Researcher: Which surface of the target, a polymerase beta nucleotidyltransferase domain-containing protein, does this nanobody cover?

The target is MCYTINEIKEKTVPIAREYGVKRMSLFGSYARGNANKESDVDIYIEKGKLKSLIRYYCFVSELEKALDCHVDVVTTGIEDKEFLDTIQSEGVLLYEEQGYGFRE

The starting nanobody is QVQLQESGGGLVQAGGSLRLSCAASAASFIILGMGWYRQAPGKERAAAAAAVPGRPPIAADSVKGRFTISRDNAKNTVYLQMNSLKPEDTAVYYCAAHVRTRGLEDYWGQGTQVTVSS

Modelled complex:
């Protein structure tokens, strides 16, 4: 499946909101603009209320169901500075909790 | 109101096996996922395994290859097959369920003791 960023937003933001994710960004080939039909959707999250293992895997399952493809979800609070630099340089914000983002 | 009933805990020698089961009573609610957590003496509760419909069963790295979770959706029951048990697997094992009501809620069982002697 090869989606636009707006299609990814439309399909994934309601899920992130329901699960109480604090912040969700796209990275990888979709964020760089060079995704193909074989590309995974790579998503970085700041968990917010998404703290239990079961909830986490339900969240991933909902994303994969919505996008009908494999979704690689990475969460951090971790010390992987190289990865965080990647998010800073290429990440595309999809959702942020403050309630003002793209609810409308 | 989800009630989780755990069974199958006990004392076993190292290298042995146990099978835990957890039945959920949730007539009016959708159970989105179920899993097992464990709490060893003096430690915080940690995830062991999860079963979510539509995904392969998942196990924590510390038990991968030794513990297998399975789910009988018709009975709302999950099982944890624990093989090659080690003394460090000694813990209270808790069943948990992620449930859709008006929102998303988690429910916990009372726990079952697993003790692995050397």
């Amino acid at each position: 499946m090869c989606y636009t960023i707006n299609e990814i937003k439309e399909k994934t933001v309601p899920i992130a909101r329901e699960y109480g994710v604090k912040r969700m960004s796209l990275f990888g080939s979709y964020a760089r603009g060079n995704a193909n039909k074989e590309s995974d959707v790579d998503i970085y999250i700041e968990k917010g209320k998404l703290k239990s293992l079961i909830r986490y895997y339900c969240f991933v399952s909902e994303l994969e169901k919505a996008l009908d493809c494999h979704v690689d979800v990475v969460t951090t609070g971790i010390e992987d500075k190289e990865f965080l630099d990647t998010i800073q340089s290429e990440g595309v914000l999809l959702y942020e909790e403050q309630g003002y983002g793209f609810r409308e | 109101q989800v009630q989780l009933q755990e069974s199958g805990g006990g004392l076993v020698q190292a290298g042995g096996s146990l099978r835990l089961s957890c039945a959920a009573s949730a007539a009016s609610f959708i159970i989105l996922g179920m899993g097992w957590y464990r709490q060893a003496p003096g430690k915080e509760r940690a995830a062991a395994a999860a079963a979510v419909p539509g995904r392969p069963p998942i196990a924590a790295d510390s038990v991968k290859g030794r513990f297998t979770i399975s789910r009988d959706n018709a009975k709302n029951t999950v099982y944890l097959q624990m093989n090659s048990l080690k003394p460090e697997d000694t813990a209270v094992y808790y069943c948990a369920a992620h449930v859709r009501t008006r929102g998303l809620e988690d429910y916990w069982g009372q726990g079952t003791q697993v003790t692995v002697s050397s």

Modeller: A mostly helical patch. Target Leu53, Ile54, Tyr57 and Cys58 form a hydrophobic stretch, with Tyr19, Arg55 and several glutamates nearby. Numbering is sequential along each chain, without an antibody scheme. All structures here, and all judgements of stronger, weaker or unchanged binding, come from computation rather than measurement.

Researcher: What happens with binder Met34 to Ile in CDR1, Arg55 to Gln in CDR2 and Arg100 to Asn in CDR3?

Modeller: Together they are predicted to be harmless, and the start remains the current lead. Gln55 hydrogen-bonds to target Glu64 in place of a salt bridge, Asn100 gives up the bridge to target Glu18, and Ile34 has no steady contact. New packing, including binder Leu32 against target Glu62, may offset the losses.

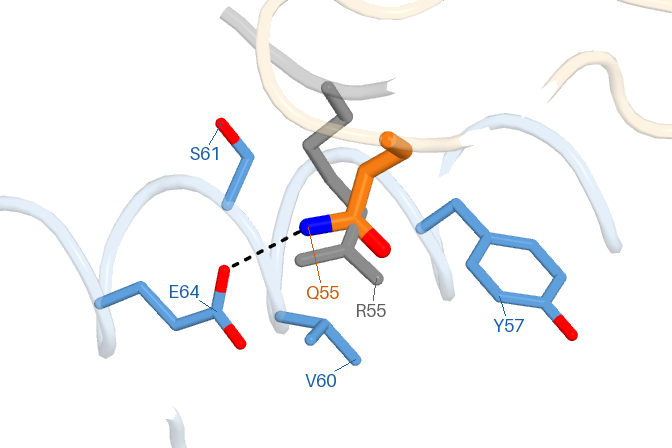
Binder Arg55 to Gln beside target Tyr57, Val60, Ser61 and Glu64, with the old side chain gray, the new orange and target residues blue. Each close-up shows one of several predicted models, with close polar atoms joined by dashes; only those that persist from model to model count as bonds in the text.

Researcher: And binder Gly35 to Arg, in CDR1?

Modeller: It underperforms in silico and is dropped. The glycine grazes target Ile54, so a long, charged side chain may not fit, but the variant cannot be placed reliably enough to tell.

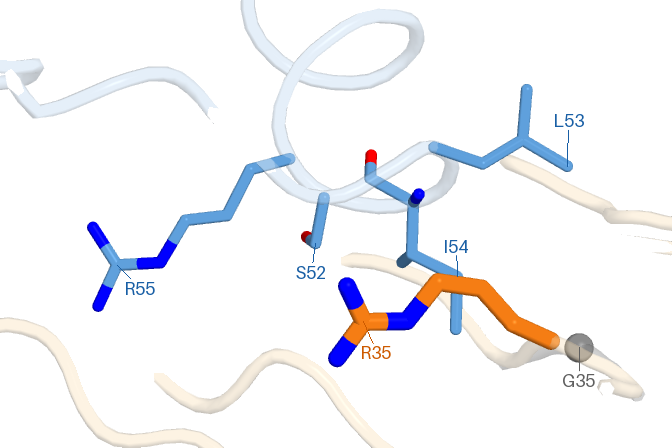
Binder Gly35 to Arg, laid onto the earlier pose, near target Ser52, Leu53, Ile54 and Arg55.

Researcher: What about binder Gly35 to Asn, with Ala97 to Val and Asp106 to Glu in CDR3?

Modeller: These are expected to hurt, so the start stays. Gly35 and Ala97 skim target Ile54, while Asp106 forms a salt bridge with target Arg55. All three grow, possibly crowding the site, but the pose is uncertain and no single substitution can be blamed.

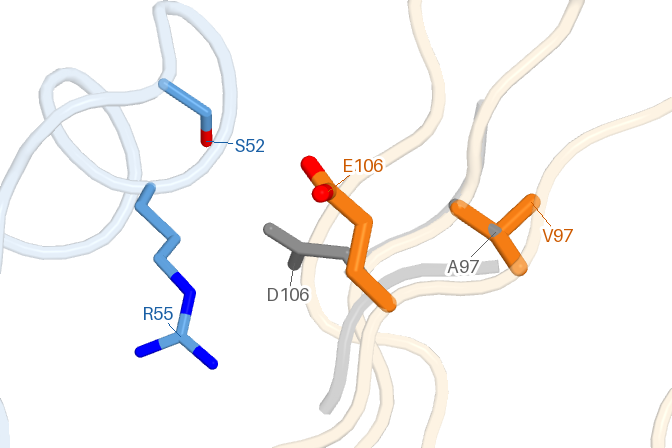
Binder Asp106 to Glu and Ala97 to Val, laid onto the earlier pose, with target Ser52 and Arg55.

Researcher: Take binder Val52 to Ile and Ile58 to Met in CDR2, plus His98 to Ala in CDR3.

Modeller: The modelled interface improves, and this becomes the current lead. Ile52 keeps valine's packing on target Tyr57 and Cys58 and also reaches Ile54. Met58 still lies against target Tyr57. Histidine at 98 touches target Tyr19, Ile54, Arg55 and Cys58, whereas alanine keeps only Arg55. Fuller hydrophobic cover from Ile52 may contribute, though this design cannot separate the three.

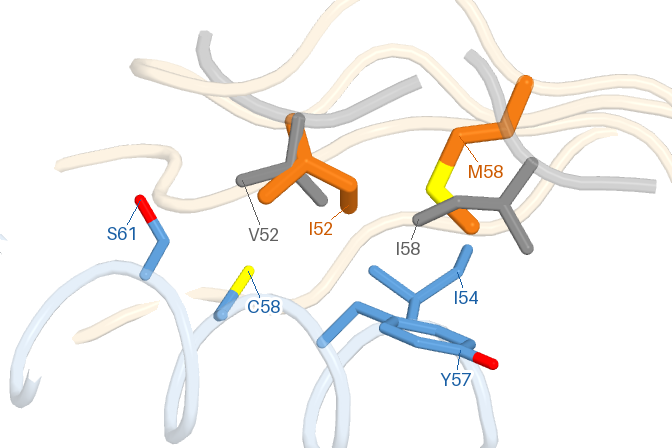
Binder Val52 to Ile and Ile58 to Met, with target Ile54, Tyr57, Cys58 and Ser61.

Researcher: How does binder Met34 to His fare?

Modeller: It is predicted to be harmful and is not kept. Both side chains only brush target Ile54, and binder Ala98 even gains packing there, so the contacts leave the result unexplained.

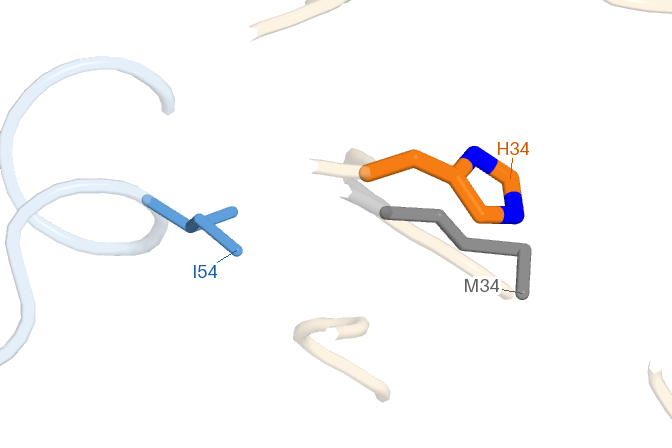
Binder Met34 to His near target Ile54.

Researcher: And binder Arg100 to Asp?

Modeller: That is predicted to destabilize the complex, so arginine stays. In the current lead it forms salt bridges with target Glu18 and Glu62. Aspartate holds neither, and its negative charge probably suits that acidic pocket poorly. Binder Pro53 also loses its backbone hydrogen bond to target Ser61.

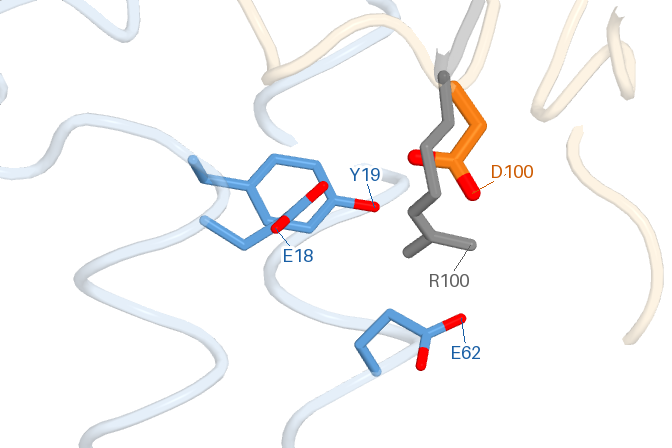
Binder Arg100 to Asp, with target Glu18, Tyr19 and Glu62.

Researcher: What does binder Met34 to Trp do?

Modeller: It outperforms the current lead in silico and replaces it. Tryptophan, like methionine, makes only glancing contact with target Ile54. Binder Ala98 gains packing on that residue, but it does so with His34 too, so that is no explanation. The large ring might support the neighbouring loops, which is speculation.

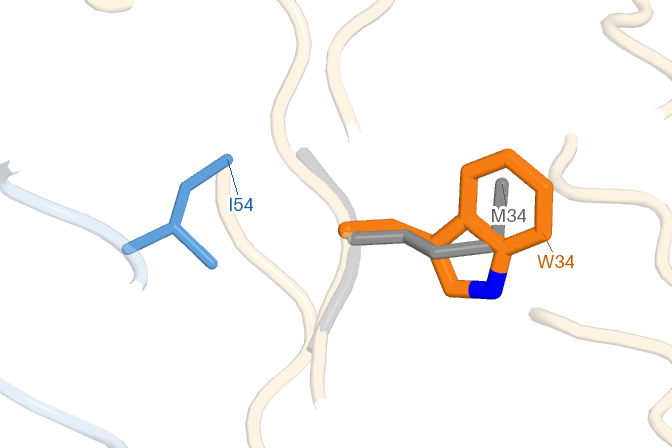
Binder Met34 to Trp near target Ile54.

Researcher: Next, binder Asp106 to Thr?

Modeller: The modelled interface deteriorates sharply, and aspartate is retained. Its carboxylate pairs with target Arg55, and the residue also hydrogen-bonds to target Ser52. Neutral threonine scarcely reaches either, so losing this polar anchor is the likely cause.

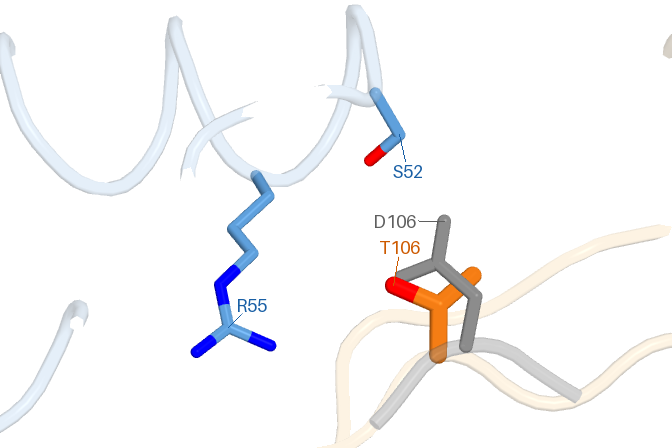
Binder Asp106 to Thr, with target Ser52 and Arg55.

Researcher: And binder Ile52 to Ser?

Modeller: It is expected to hurt badly and is set aside. Isoleucine covers target Ile54, Tyr57 and Cys58. A small, polar serine would presumably leave that greasy surface poorly filled, although the model finds no dependable pose for it.

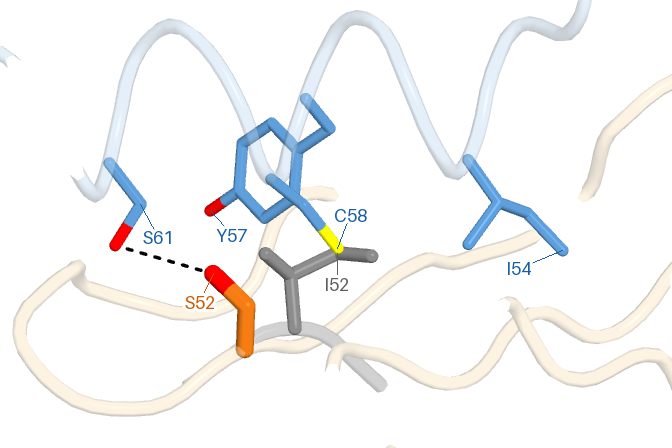
Binder Ile52 to Ser, with target Ile54, Tyr57, Cys58 and Ser61.

Researcher: What about returning binder Ile52 to Val?

Modeller: Valine underperforms in silico, though less severely than serine, so isoleucine stays. One carbon shorter, it keeps target Tyr57 and Cys58 but misses Ile54. This isolates one of the earlier three substitutions and suggests that the extra hydrophobic reach matters.

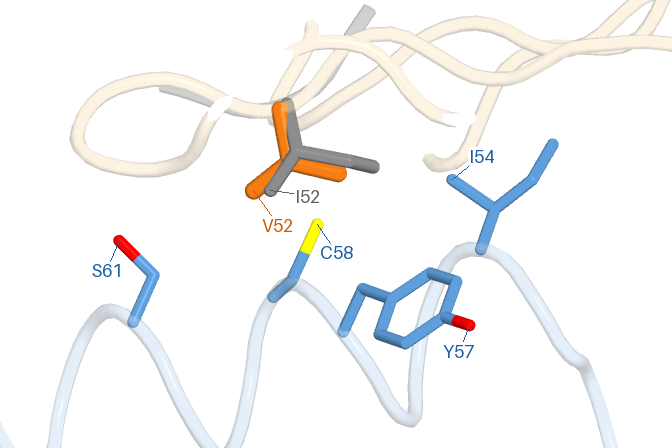
Binder Ile52 to Val, with target Ile54, Tyr57, Cys58 and Ser61.

Researcher: Consider binder Gly54 to Pro and Arg55 to Thr in CDR2, with Ala98 to Asp.

Modeller: The set is predicted to be very harmful and is discarded. In the current lead, Gly54 lies near target Ser61, binder Arg55 pairs with target Glu64, and Ala98 rests on target Ile54 and Arg55. Proline could strain the loop, threonine cannot form a salt bridge, and aspartate might bury a charge. With no trustworthy pose, these remain possibilities.

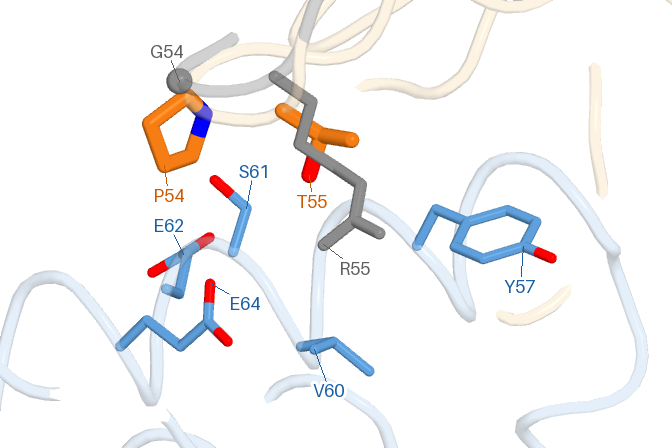
Binder Arg55 to Thr and Gly54 to Pro, laid onto the earlier pose, with target Tyr57, Val60, Ser61, Glu62 and Glu64.

Researcher: How about binder Leu32 to Ile in CDR1, Pro53 to Met in CDR2 and Leu104 to Gly in CDR3?

Modeller: The modelled interface deteriorates, and none is carried forward. Ile32 packs more closely on target Tyr19 and Cys58, and Met53 preserves the backbone bond to target Ser61. Gly104 trades leucine's packing on target Glu18 and Tyr19 for a backbone hydrogen bond to target Arg55, while binder Asp106 loses its salt bridge. The losses in CDR3 may outweigh the gains.

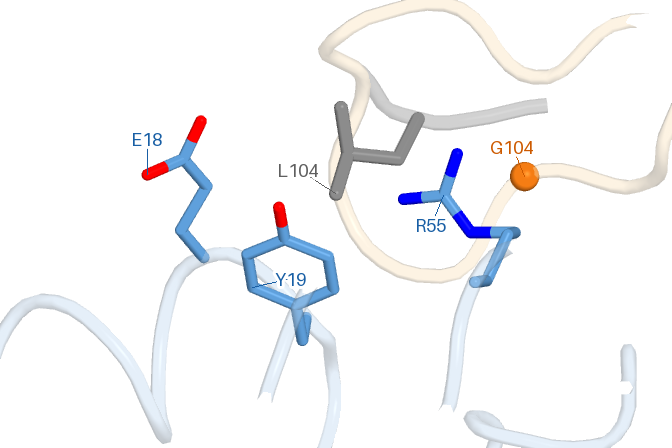
Binder Leu104 to Gly, with target Glu18, Tyr19 and Arg55.

Researcher: And binder Arg100 to Met?

Modeller: It is predicted to destabilize the complex greatly, so arginine stays again. Methionine packs against target Glu18, but the salt bridges to Glu18 and Glu62 are gone, suggesting that length cannot replace charge. Charge is not the whole account, though: aspartate costs less in an earlier lead, and asparagine is tolerated alongside two other substitutions in the starting design.

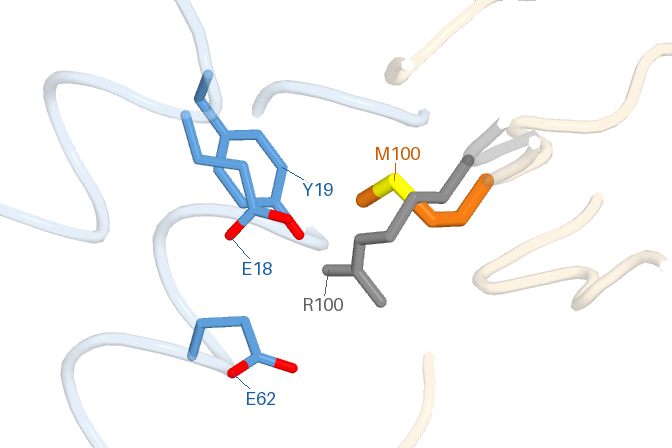
Binder Arg100 to Met, with target Glu18, Tyr19 and Glu62.

Researcher: What comes of binder Ala50 to Leu, in CDR2?

Modeller: It is predicted to be helpful and joins the current lead. Alanine here no longer has a steady target contact, whereas leucine reaches target Leu53 and Tyr57. It probably fills a gap beside binder Ile52, burying more of the hydrophobic helix face.

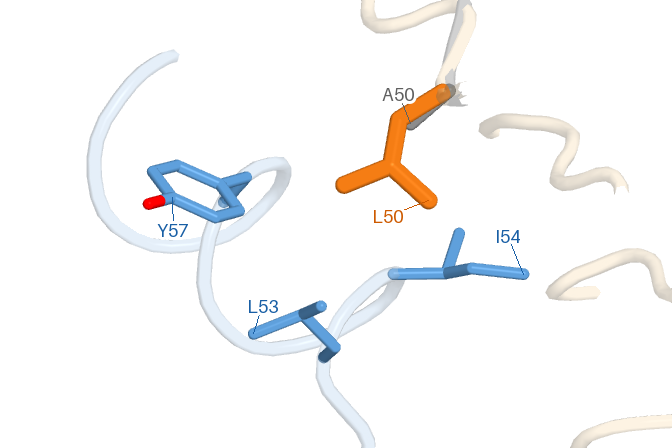
Binder Ala50 to Leu, with target Leu53, Ile54 and Tyr57.

Researcher: And binder Trp34 to Met, Pro53 to Arg and, in CDR3, Glu105 to Lys?

Modeller: This design underperforms in silico, leaving the current lead unchanged. Position 34 still skims target Ile54, and Arg53 keeps the backbone bond to target Ser61. Lys105 loses glutamate's faint contact with target Arg55 and may be repelled by it. Giving up tryptophan fits the earlier comparison, but the causes cannot be separated.

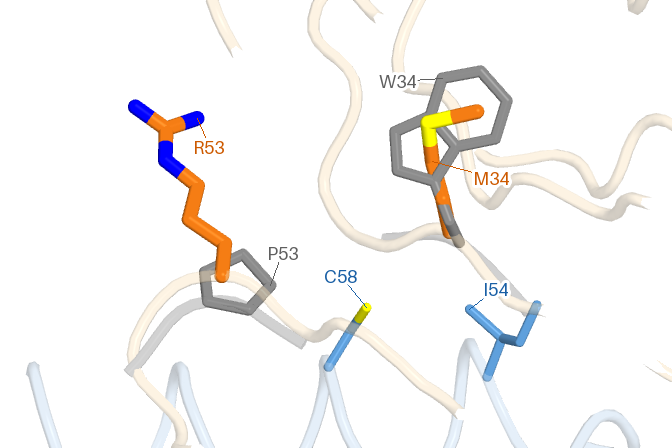
Binder Pro53 to Arg and Trp34 to Met, with target Ile54 and Cys58.

Researcher: What about binder Ile30 to Ser, in CDR1?

Modeller: It is predicted to be harmless, without a clear gain, so it is not adopted. Neither side chain holds a steady target contact. Binder Val99 and Leu104 gain backbone hydrogen bonds to target Arg55, to no evident benefit.

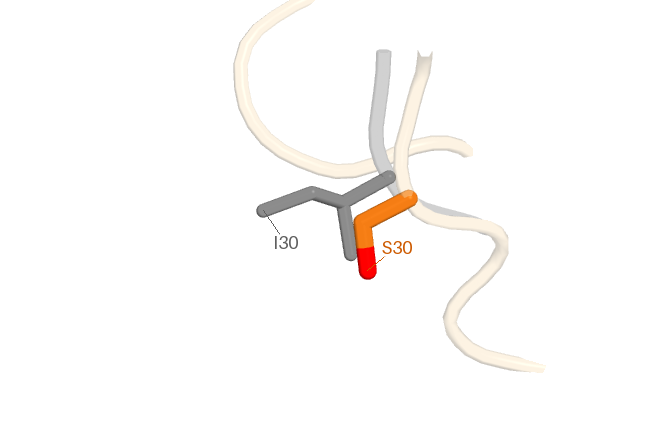
Binder Ile30 to Ser, with no target residue close enough to be drawn.

Researcher: Which design is best overall?

Modeller: The one carrying binder Met34 to Trp, Ala50 to Leu, Val52 to Ile, Ile58 to Met and His98 to Ala. It far outperforms the start in silico, and its modelled interface is confident.

Its sequence is QVQLQESGGGLVQAGGSLRLSCAASAASFIILGWGWYRQAPGKERAAAALAIPGRPPMAADSVKGRFTISRDNAKNTVYLQMNSLKPEDTAVYYCAAAVRTRGLEDYWGQGTQVTVSS

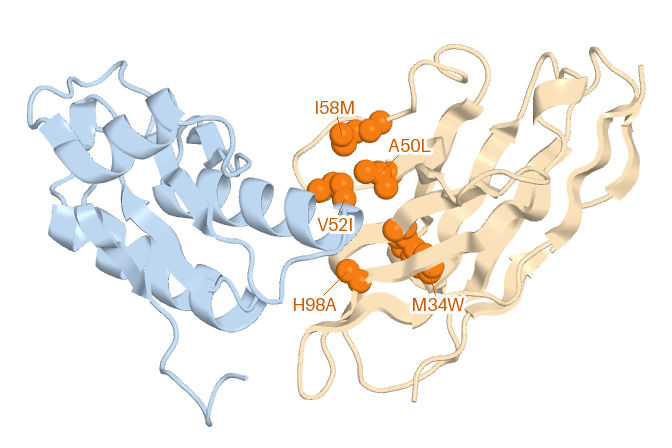
The whole final complex, target pale blue and binder pale orange, with side chains that differ from the start as orange spheres.

Researcher: So what does this target want from a binder?

Modeller: The predictions favor hydrophobic cover over target Leu53, Ile54, Tyr57 and Cys58, best supported for binder Leu50 and Ile52, with Tyr37, Met58 and Ala98 alongside. Around that core they favor complementary charges: binder Arg100 against target Glu18 and Glu62, and binder Asp106 against target Arg55 and Ser52. Binder Arg55 pairs with target Glu64 and Leu104 covers target Tyr19, though neither is varied alone. Tryptophan is preferred at binder 34 for reasons the contacts do not reveal. The predictions argue against a smaller or polar side chain at binder 52, histidine at 34, methionine or aspartate at 100, threonine at 106 and, less certainly, enlarging Gly35.